# Side-chain substitutions in a minibinder for an SRPBCC domain protein

The target is an SRPBCC domain-containing protein from Actinomycetes, possibly just one domain of it. The site combines a mixed hydrophobic and polar surface with acidic loops and helices near the C-terminus.

Target sequence: MNDFSTSTTIDGSPAEVFAAILDTRGWWNTTIAGATTRVGDEFGFEVSGLHRTRIRVTEVSPNQRIEWLVVENEFGFTADQSEWVGDRIVFELQPTGDRTTVTLTQHGLNAEQECYDVCSNAWDFFVRDSLRQLAEHGQGMPESDTGQAAPATRARVAAEALDQQTAPDSA

Starting binder, 67 residues: MRRRRRRRKRRFRELMKEMERIYEKYGPPGVERFLEELERRAEENGGDNKPVKAMYYYLFFYLRRYR

Backbone model:
Amino acid sequence: MNDFSTSTTIDGSPAEVFAAILDTRGWWNTTIAGATTRVGDEFGFEVSGLHRTRIRVTEVSPNQRIEWLVVENEFGFTADQSEWVGDRIVFELQPTGDRTTVTLTQHGLNAEQECYDVCSNAWDFFVRDSLRQLAEHGQGMPESDTGQAAPATRARVAAEALDQQTAPDSA
Amino acid sequence: MRRRRRRRKRRFRELMKEMERIYEKYGPPGVERFLEELERRAEENGGDNKPVKAMYYYLFFYLRRYR
């Protein structure tokens, strides 16, 4: 059973890539709340109706390695709510000539999980496109809660409206 | 890996490819119509819209990689 892994080679030093990873609002989600830079820090976000997560930083080895522990997680698109909980998300940096190769591995995310196709596709985007662009050019492509930029985002808003019509009244 | 979970995942991957083809051919209106069809199927299967949410979230990242 193989844990999910994705990697990309970034035009930047290990220090530059390391700093970009810690700037989670710049490449993953603009609404992340909490500190992200020291062991013991906790941070998280919610994409309404789809994904809520809370993460603890468990290792920070400057310019080499960062490890996160998923302490809480909820997906709006899975029945199994244990997914991601207790997973370790590991970034490893390897100098590669004048560039840096970053590898993300999520221990616990594998092809047997309900979320795998969605989550693996999302991680590929966030690491190979968003994080790389942040590190190389100073501007990533993080997710946000507003759905005004893309057709799929407009469809998400419509799906959420239908959920509200069929959900129990908020009291 | 359990057979039932494997079958669900294979079916979802087929839907992902179909939605991608629809987007390539028809653009946003095609995606909207297909998501409405998935919603209708969910209503016929007891109102479970998790596959619709999964497809929506998949497409969000898929479209950002190709824009």

The binder's first helix faces target A111 to V118, while its third runs from target F77 across to F125. All structures and binding outcomes here are computational predictions, not experimental measurements. Each mutant is built from and compared with the reference, meaning the best design so far.

## 1. Position 50

K to P at position 50 scores far below the starting design. In the binder's third helix, K50 lies against target F77, T78 and A79. With proline, the model cannot place the binder reliably, perhaps because the short ring lacks lysine's reach and constrains the backbone.

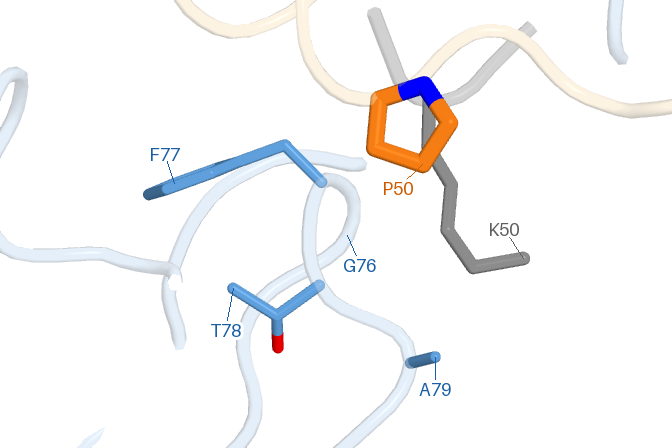
K to P at position 50, overlaid on the earlier pose near target G76 to A79, with the old side chain gray, the new one orange and target residues blue. In every panel, a dashed line is a polar contact in that particular model; the text follows the consensus of the predictions, so the two can differ.

## 2. Position 5

With K in place of R at position 5, the binder is more likely to bind, by the model. R5, in the first helix, only grazes the target. K5 forms salt bridges with target D80 and E83 and rests against Q113 and E114, although binder R64 loses target M141. Both side chains are positive, so lysine's compact tip probably fits this acidic patch better. This mutant becomes the reference.

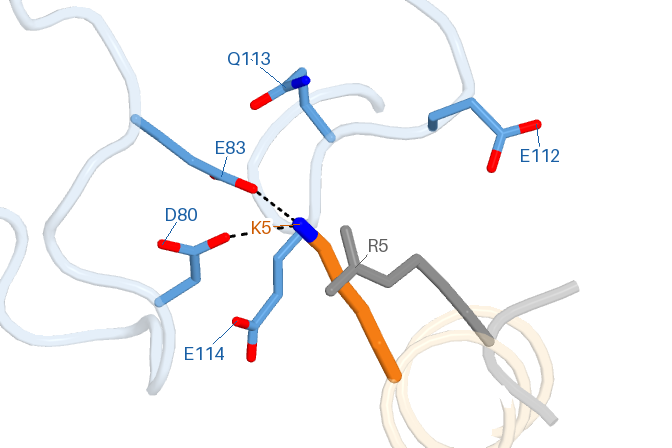
R to K at position 5, with target D80, E83 and E112 to E114.

## 3. Positions 2 and 50

Combining R to F at position 2 with K to I at position 50 scores far below the reference. Binder R2 hardly reaches target E112, and F2 finds no stable partner. I50 keeps target F77 but trades T78 and A79 for G49 and G76. The binder moves and its K5 salt bridges break, though neither substitution can be blamed individually.

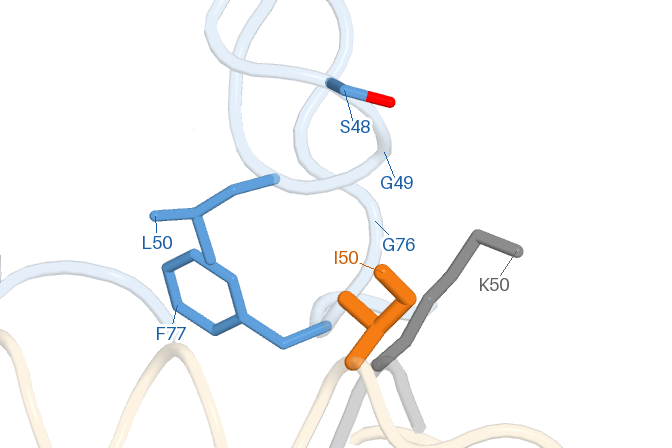
K to I at position 50, with the old binder overlaid on the new pose near target S48 to L50, G76 and F77.

## 4. Position 50

K to A at position 50 leaves the binder far less likely to bind, by the model. Alanine touches target G76 and F77 but misses T78 and A79. Again the binder shifts and loses its K5 salt bridges, suggesting that lysine's hold on this loop helps position the first helix too.

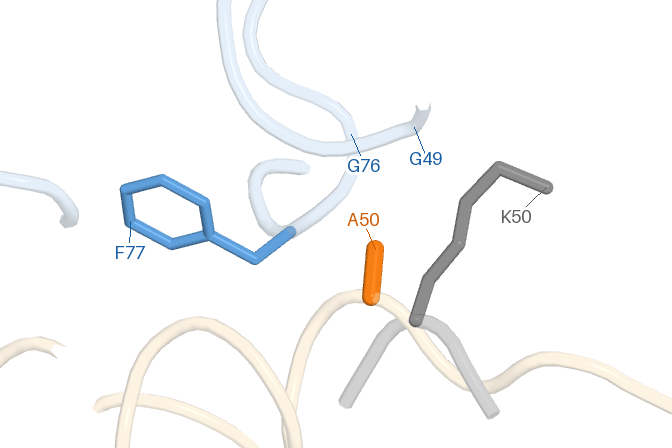
K to A at position 50, with the old binder overlaid on the new pose near target G49, G76 and F77.

## 5. Positions 50 and 64

The mutant with K to Y at position 50 and R to L at position 64 scores far below the reference. Y50 keeps target F77 and T78, exchanging A79 for E114. Late in the third helix, L64 meets target F125 just as arginine does. Elsewhere, binder K9, M16 and R65 lose packing, and the cause could lie with either substitution.

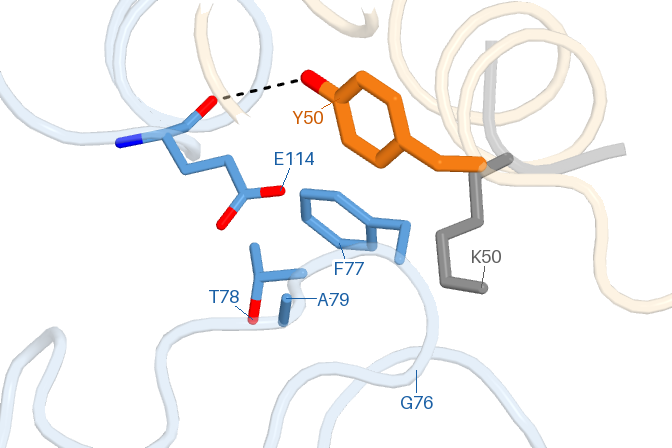
K to Y at position 50, beside target G76 to A79 and E114.

## 6. Positions 53 and 58

K to N at position 53 plus Y to Q at position 58 makes binding far less likely, by the model. Both sit in the third helix. N53 stays on target L50 and F77, but its hydrogen bond goes to the backbone of G76 instead of G49. Q58 hydrogen-bonds to target V118 and N121, yet gives up tyrosine's packing on D117. The new polar contacts apparently cannot replace what the larger side chains provide.

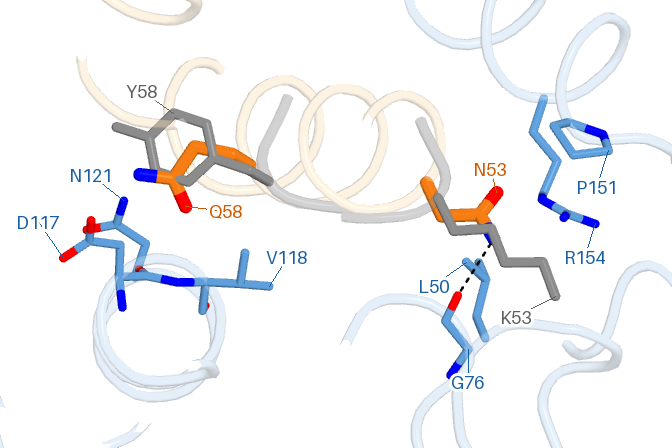
K to N at position 53 and Y to Q at position 58, with target residues including L50, G76, D117, V118 and N121.

## 7. Position 58

On its own, Y to Q at position 58 scores far below the reference. Tyrosine covers target D117, V118 and N121, whereas glutamine retains only V118. Binder K9, M16 and K53 also lose contacts. A broad aromatic face seems to matter against this target helix.

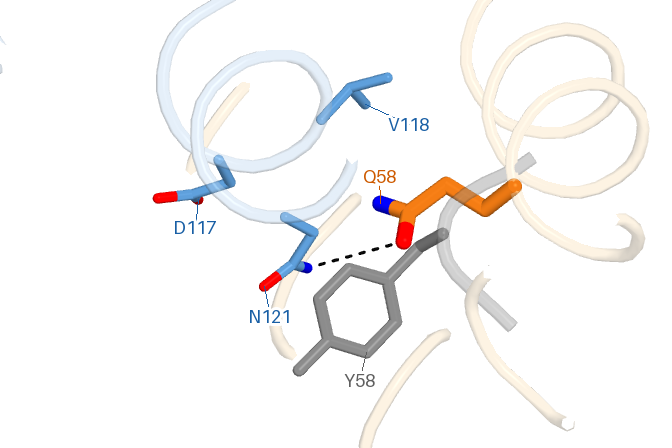
Y to Q at position 58, against target D117, V118 and N121.

## 8. Position 50

By the model, K to Y at position 50 alone is far less likely to bind. Tyrosine makes no lasting target contact, the binder shifts, and its F12 and M16 leave target V118 and D117. A rigid ring may be unable to follow the loop as a flexible lysine does.

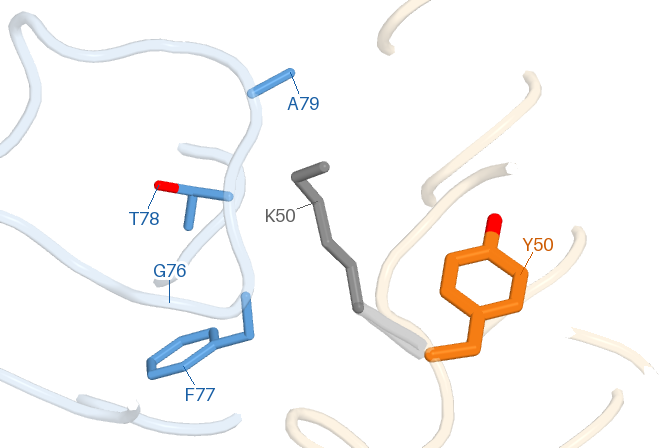
K to Y at position 50, near target G76 to A79.

## 9. Positions 61 and 63

Together, F to N at position 61 and L to V at position 63 score below the reference. In the third helix, F61 nestles against target A122, F125 and F126, while N61 keeps only A122. V63 retains target L162 and adds A158. Lost aromatic packing is the likelier explanation, but the pair does not separate the effects.

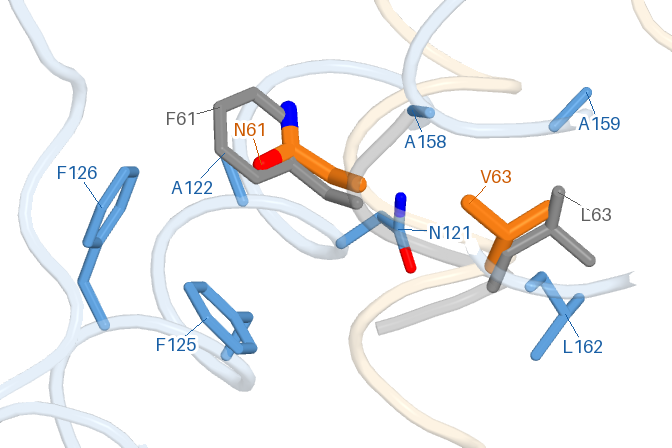
F to N at position 61 and L to V at position 63, with target residues including A122, F125, F126, A158 and L162.

## 10. Positions 23 and 32

Y to L at position 23 with E to Q at position 32 scores above the reference. In the first helix, Y23 touches target L162, while L23 has no consistent partner. In the second, E32 forms a salt bridge with target R156, while Q32 merely brushes V157 and A158. The binder also shifts. These contacts do not explain the gain, and both substitutions go into the new reference without individual credit.

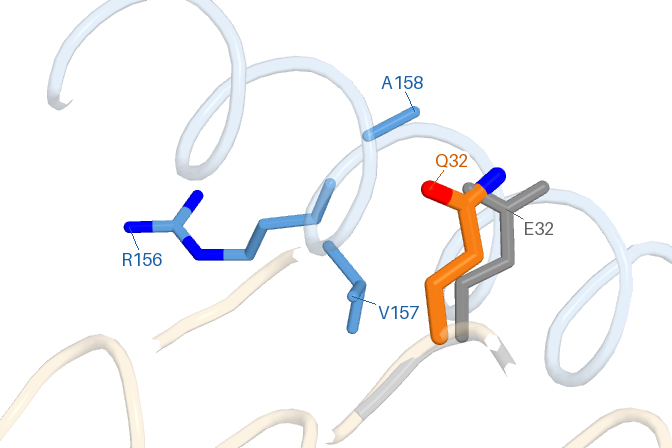
E to Q at position 32, beside target R156, V157 and A158.

## 11. Position 50

On the updated reference, K to Y at position 50 again makes binding far less likely, by the model. Lysine's packing on target F77 to A79 gives way to a complex with no dependable arrangement, so the changes at binder positions 23 and 32 do not rescue tyrosine.

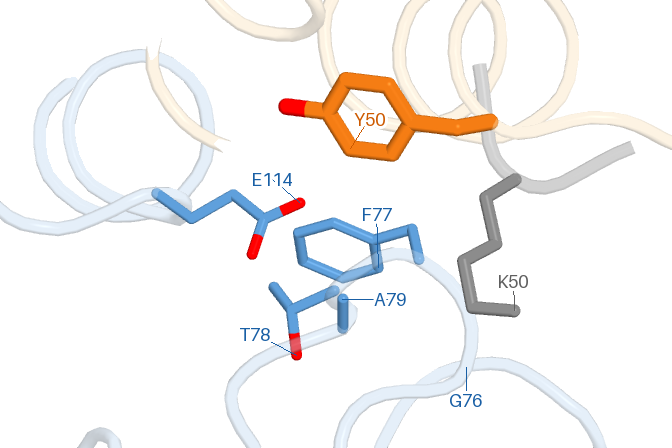
K to Y at position 50, with target G76 to A79 and E114.

## 12. Position 58

Y to W at position 58 scores above the reference. Tryptophan drops the contact with target D117 but keeps V118 and N121, including the backbone hydrogen bond to N121. Binder Y57 gains target A149, and binder R65 gains a salt bridge with target D124. Given the glutamine result, a large ring plausibly helps seat the third helix. W58 is carried into the new reference.

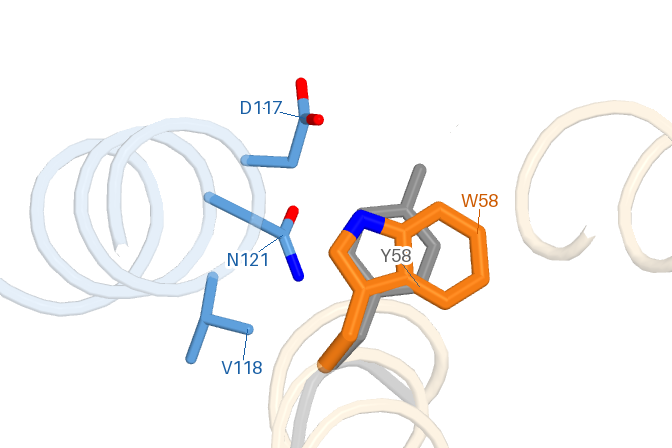
Y to W at position 58, against target D117, V118 and N121.

## 13. Position 53

K to N at position 53, this time alone, is less likely to bind, by the model. Asparagine keeps target L50 and F77 and again switches the hydrogen bond from G49 to G76. The binder shifts, and its P28 and P29 leave target A161. Lysine's length may be needed to reach G49 from the reference position.

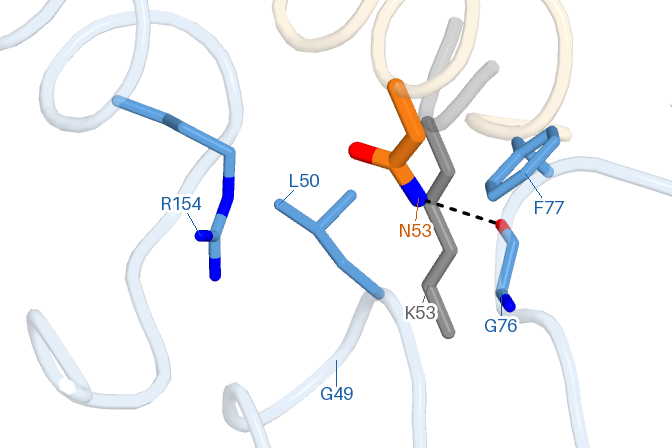
K to N at position 53, with target G49, L50, G76, F77 and R154.

## 14. Position 60

The mutant with F to R at position 60 scores below the reference. F60, in the third helix, rests on target A149 and A152. Arginine instead forms a salt bridge with target E143, and the binder moves, pulling its P28 off target E160 and A161. The added charge pair apparently does not repay the lost hydrophobic packing.

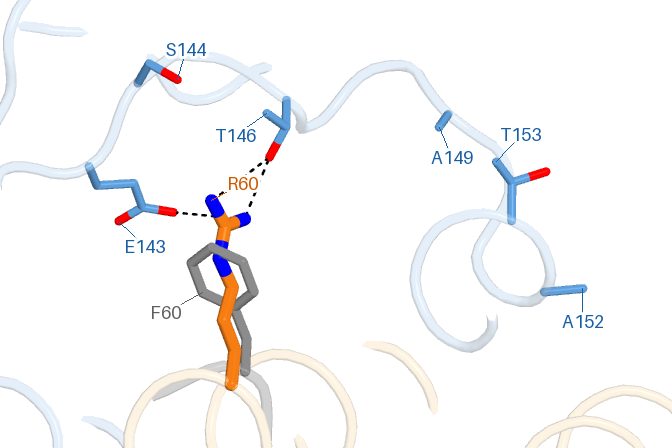
F to R at position 60, with target residues including E143, A149 and A152.

## 15. Positions 50 and 60

Pairing K to Y at position 50 with F to R at position 60 makes binding far less likely, by the model. The reference grips target F77 to A79, A149 and A152 through these positions, but the mutant's placement is too uncertain to assign contacts. Each substitution also scores below its reference when made alone.

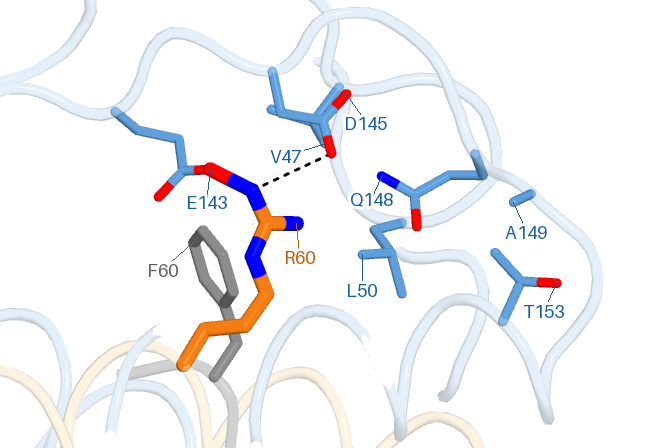
F to R at position 60, with target residues including E143, D145 and A149.

## 16. Positions 50 and 64

K to Y at position 50 and R to L at position 64, applied to the current reference, score far below it. Binder R64 touches target F125 and hydrogen-bonds to the M141 backbone, a bond leucine's side chain cannot make. However, no trustworthy complex emerges, and tyrosine alone causes a large drop, so leucine's effect is unknown.

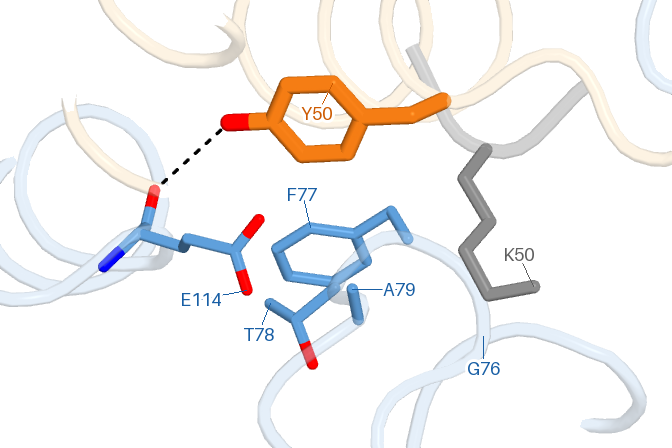
K to Y at position 50, near target G76 to A79 and E114.

## 17. Positions 57 and 60

With Y to M at position 57 and F to R at position 60, the binder is far less likely to bind, by the model. Y57, in the third helix, spans target L50, F77, V118, E143 and A149, hydrogen-bonding to E143. Methionine keeps only L50 and F77. R60 pairs with target E143 and D145, and the binder shifts. The drop exceeds that of R60 alone, suggesting that tyrosine's ring and hydroxyl matter.

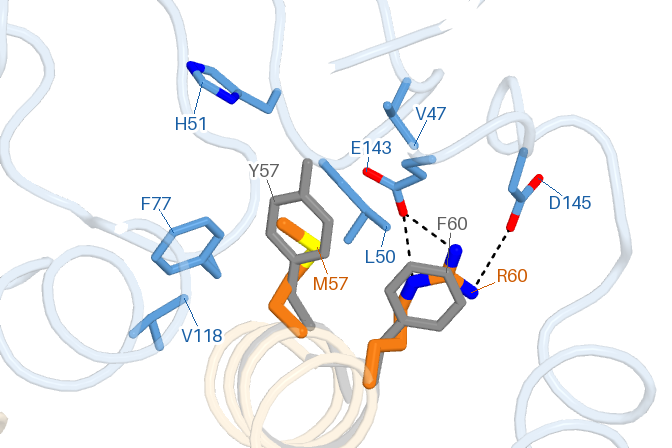
Y to M at position 57 and F to R at position 60, with target residues including L50, F77, V118, E143 and D145.

## 18. Positions 32 and 60

Q to E at position 32 alongside F to W at position 60 scores below the reference. E32 loses glutamine's contact with target A158, and W60 leaves target A149 and A152, only skimming R154. The binder shifts, and its P28, P29 and V31 lose contacts. Tryptophan may be too bulky here, although the restored glutamate could contribute.

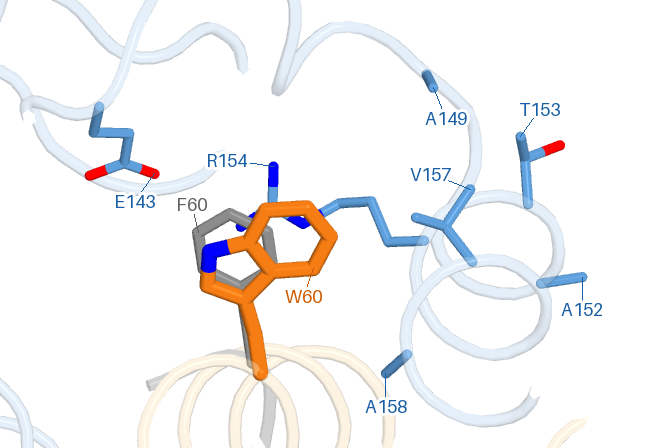
F to W at position 60, with target residues including A149, A152 and R154.

## What the predictions favor

The best design is mutant 12, which scores far above the start. It carries R to K at position 5, Y to L at position 23, E to Q at position 32 and Y to W at position 58.

Final sequence: MRRRKRRRKRRFRELMKEMERILEKYGPPGVQRFLEELERRAEENGGDNKPVKAMYYWLFFYLRRYR

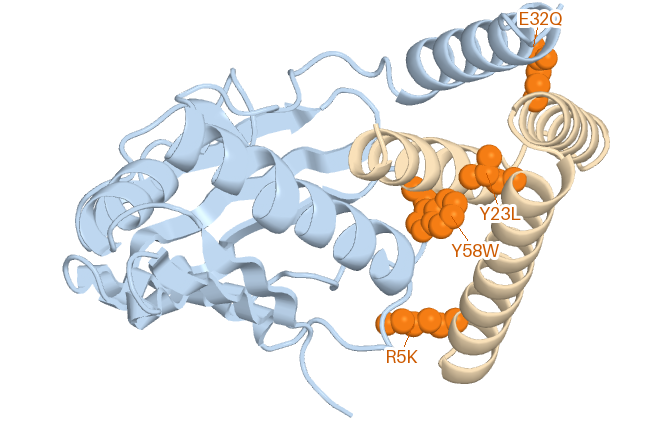
The final complex, with the target pale blue, the binder pale orange and side chains that differ from the start as orange spheres.

The predictions favor a third helix that combines long lysines with aromatic rings. Binder K50 lies along target F77 to A79, and K53 reaches target G49. A large aromatic at binder position 58, with W ahead of Y, covers target V118 and N121, while binder F60 suits target A149 and A152. Binder Y57, spanning target F77 to E143, and F61, against target F125 and F126, also look worth keeping, though both are changed only in pairs.

In the first helix, the model prefers K over R at position 5, facing target D80 and E83. Binder L23 and Q32 are favored together, for unclear reasons.

The substitutions to avoid, by these predictions, are P, A or Y at position 50 (and probably I), N at 53, Q at 58 and R at 60. A new salt bridge or hydrogen bond is not expected to be enough when it costs the packing that seats the third helix.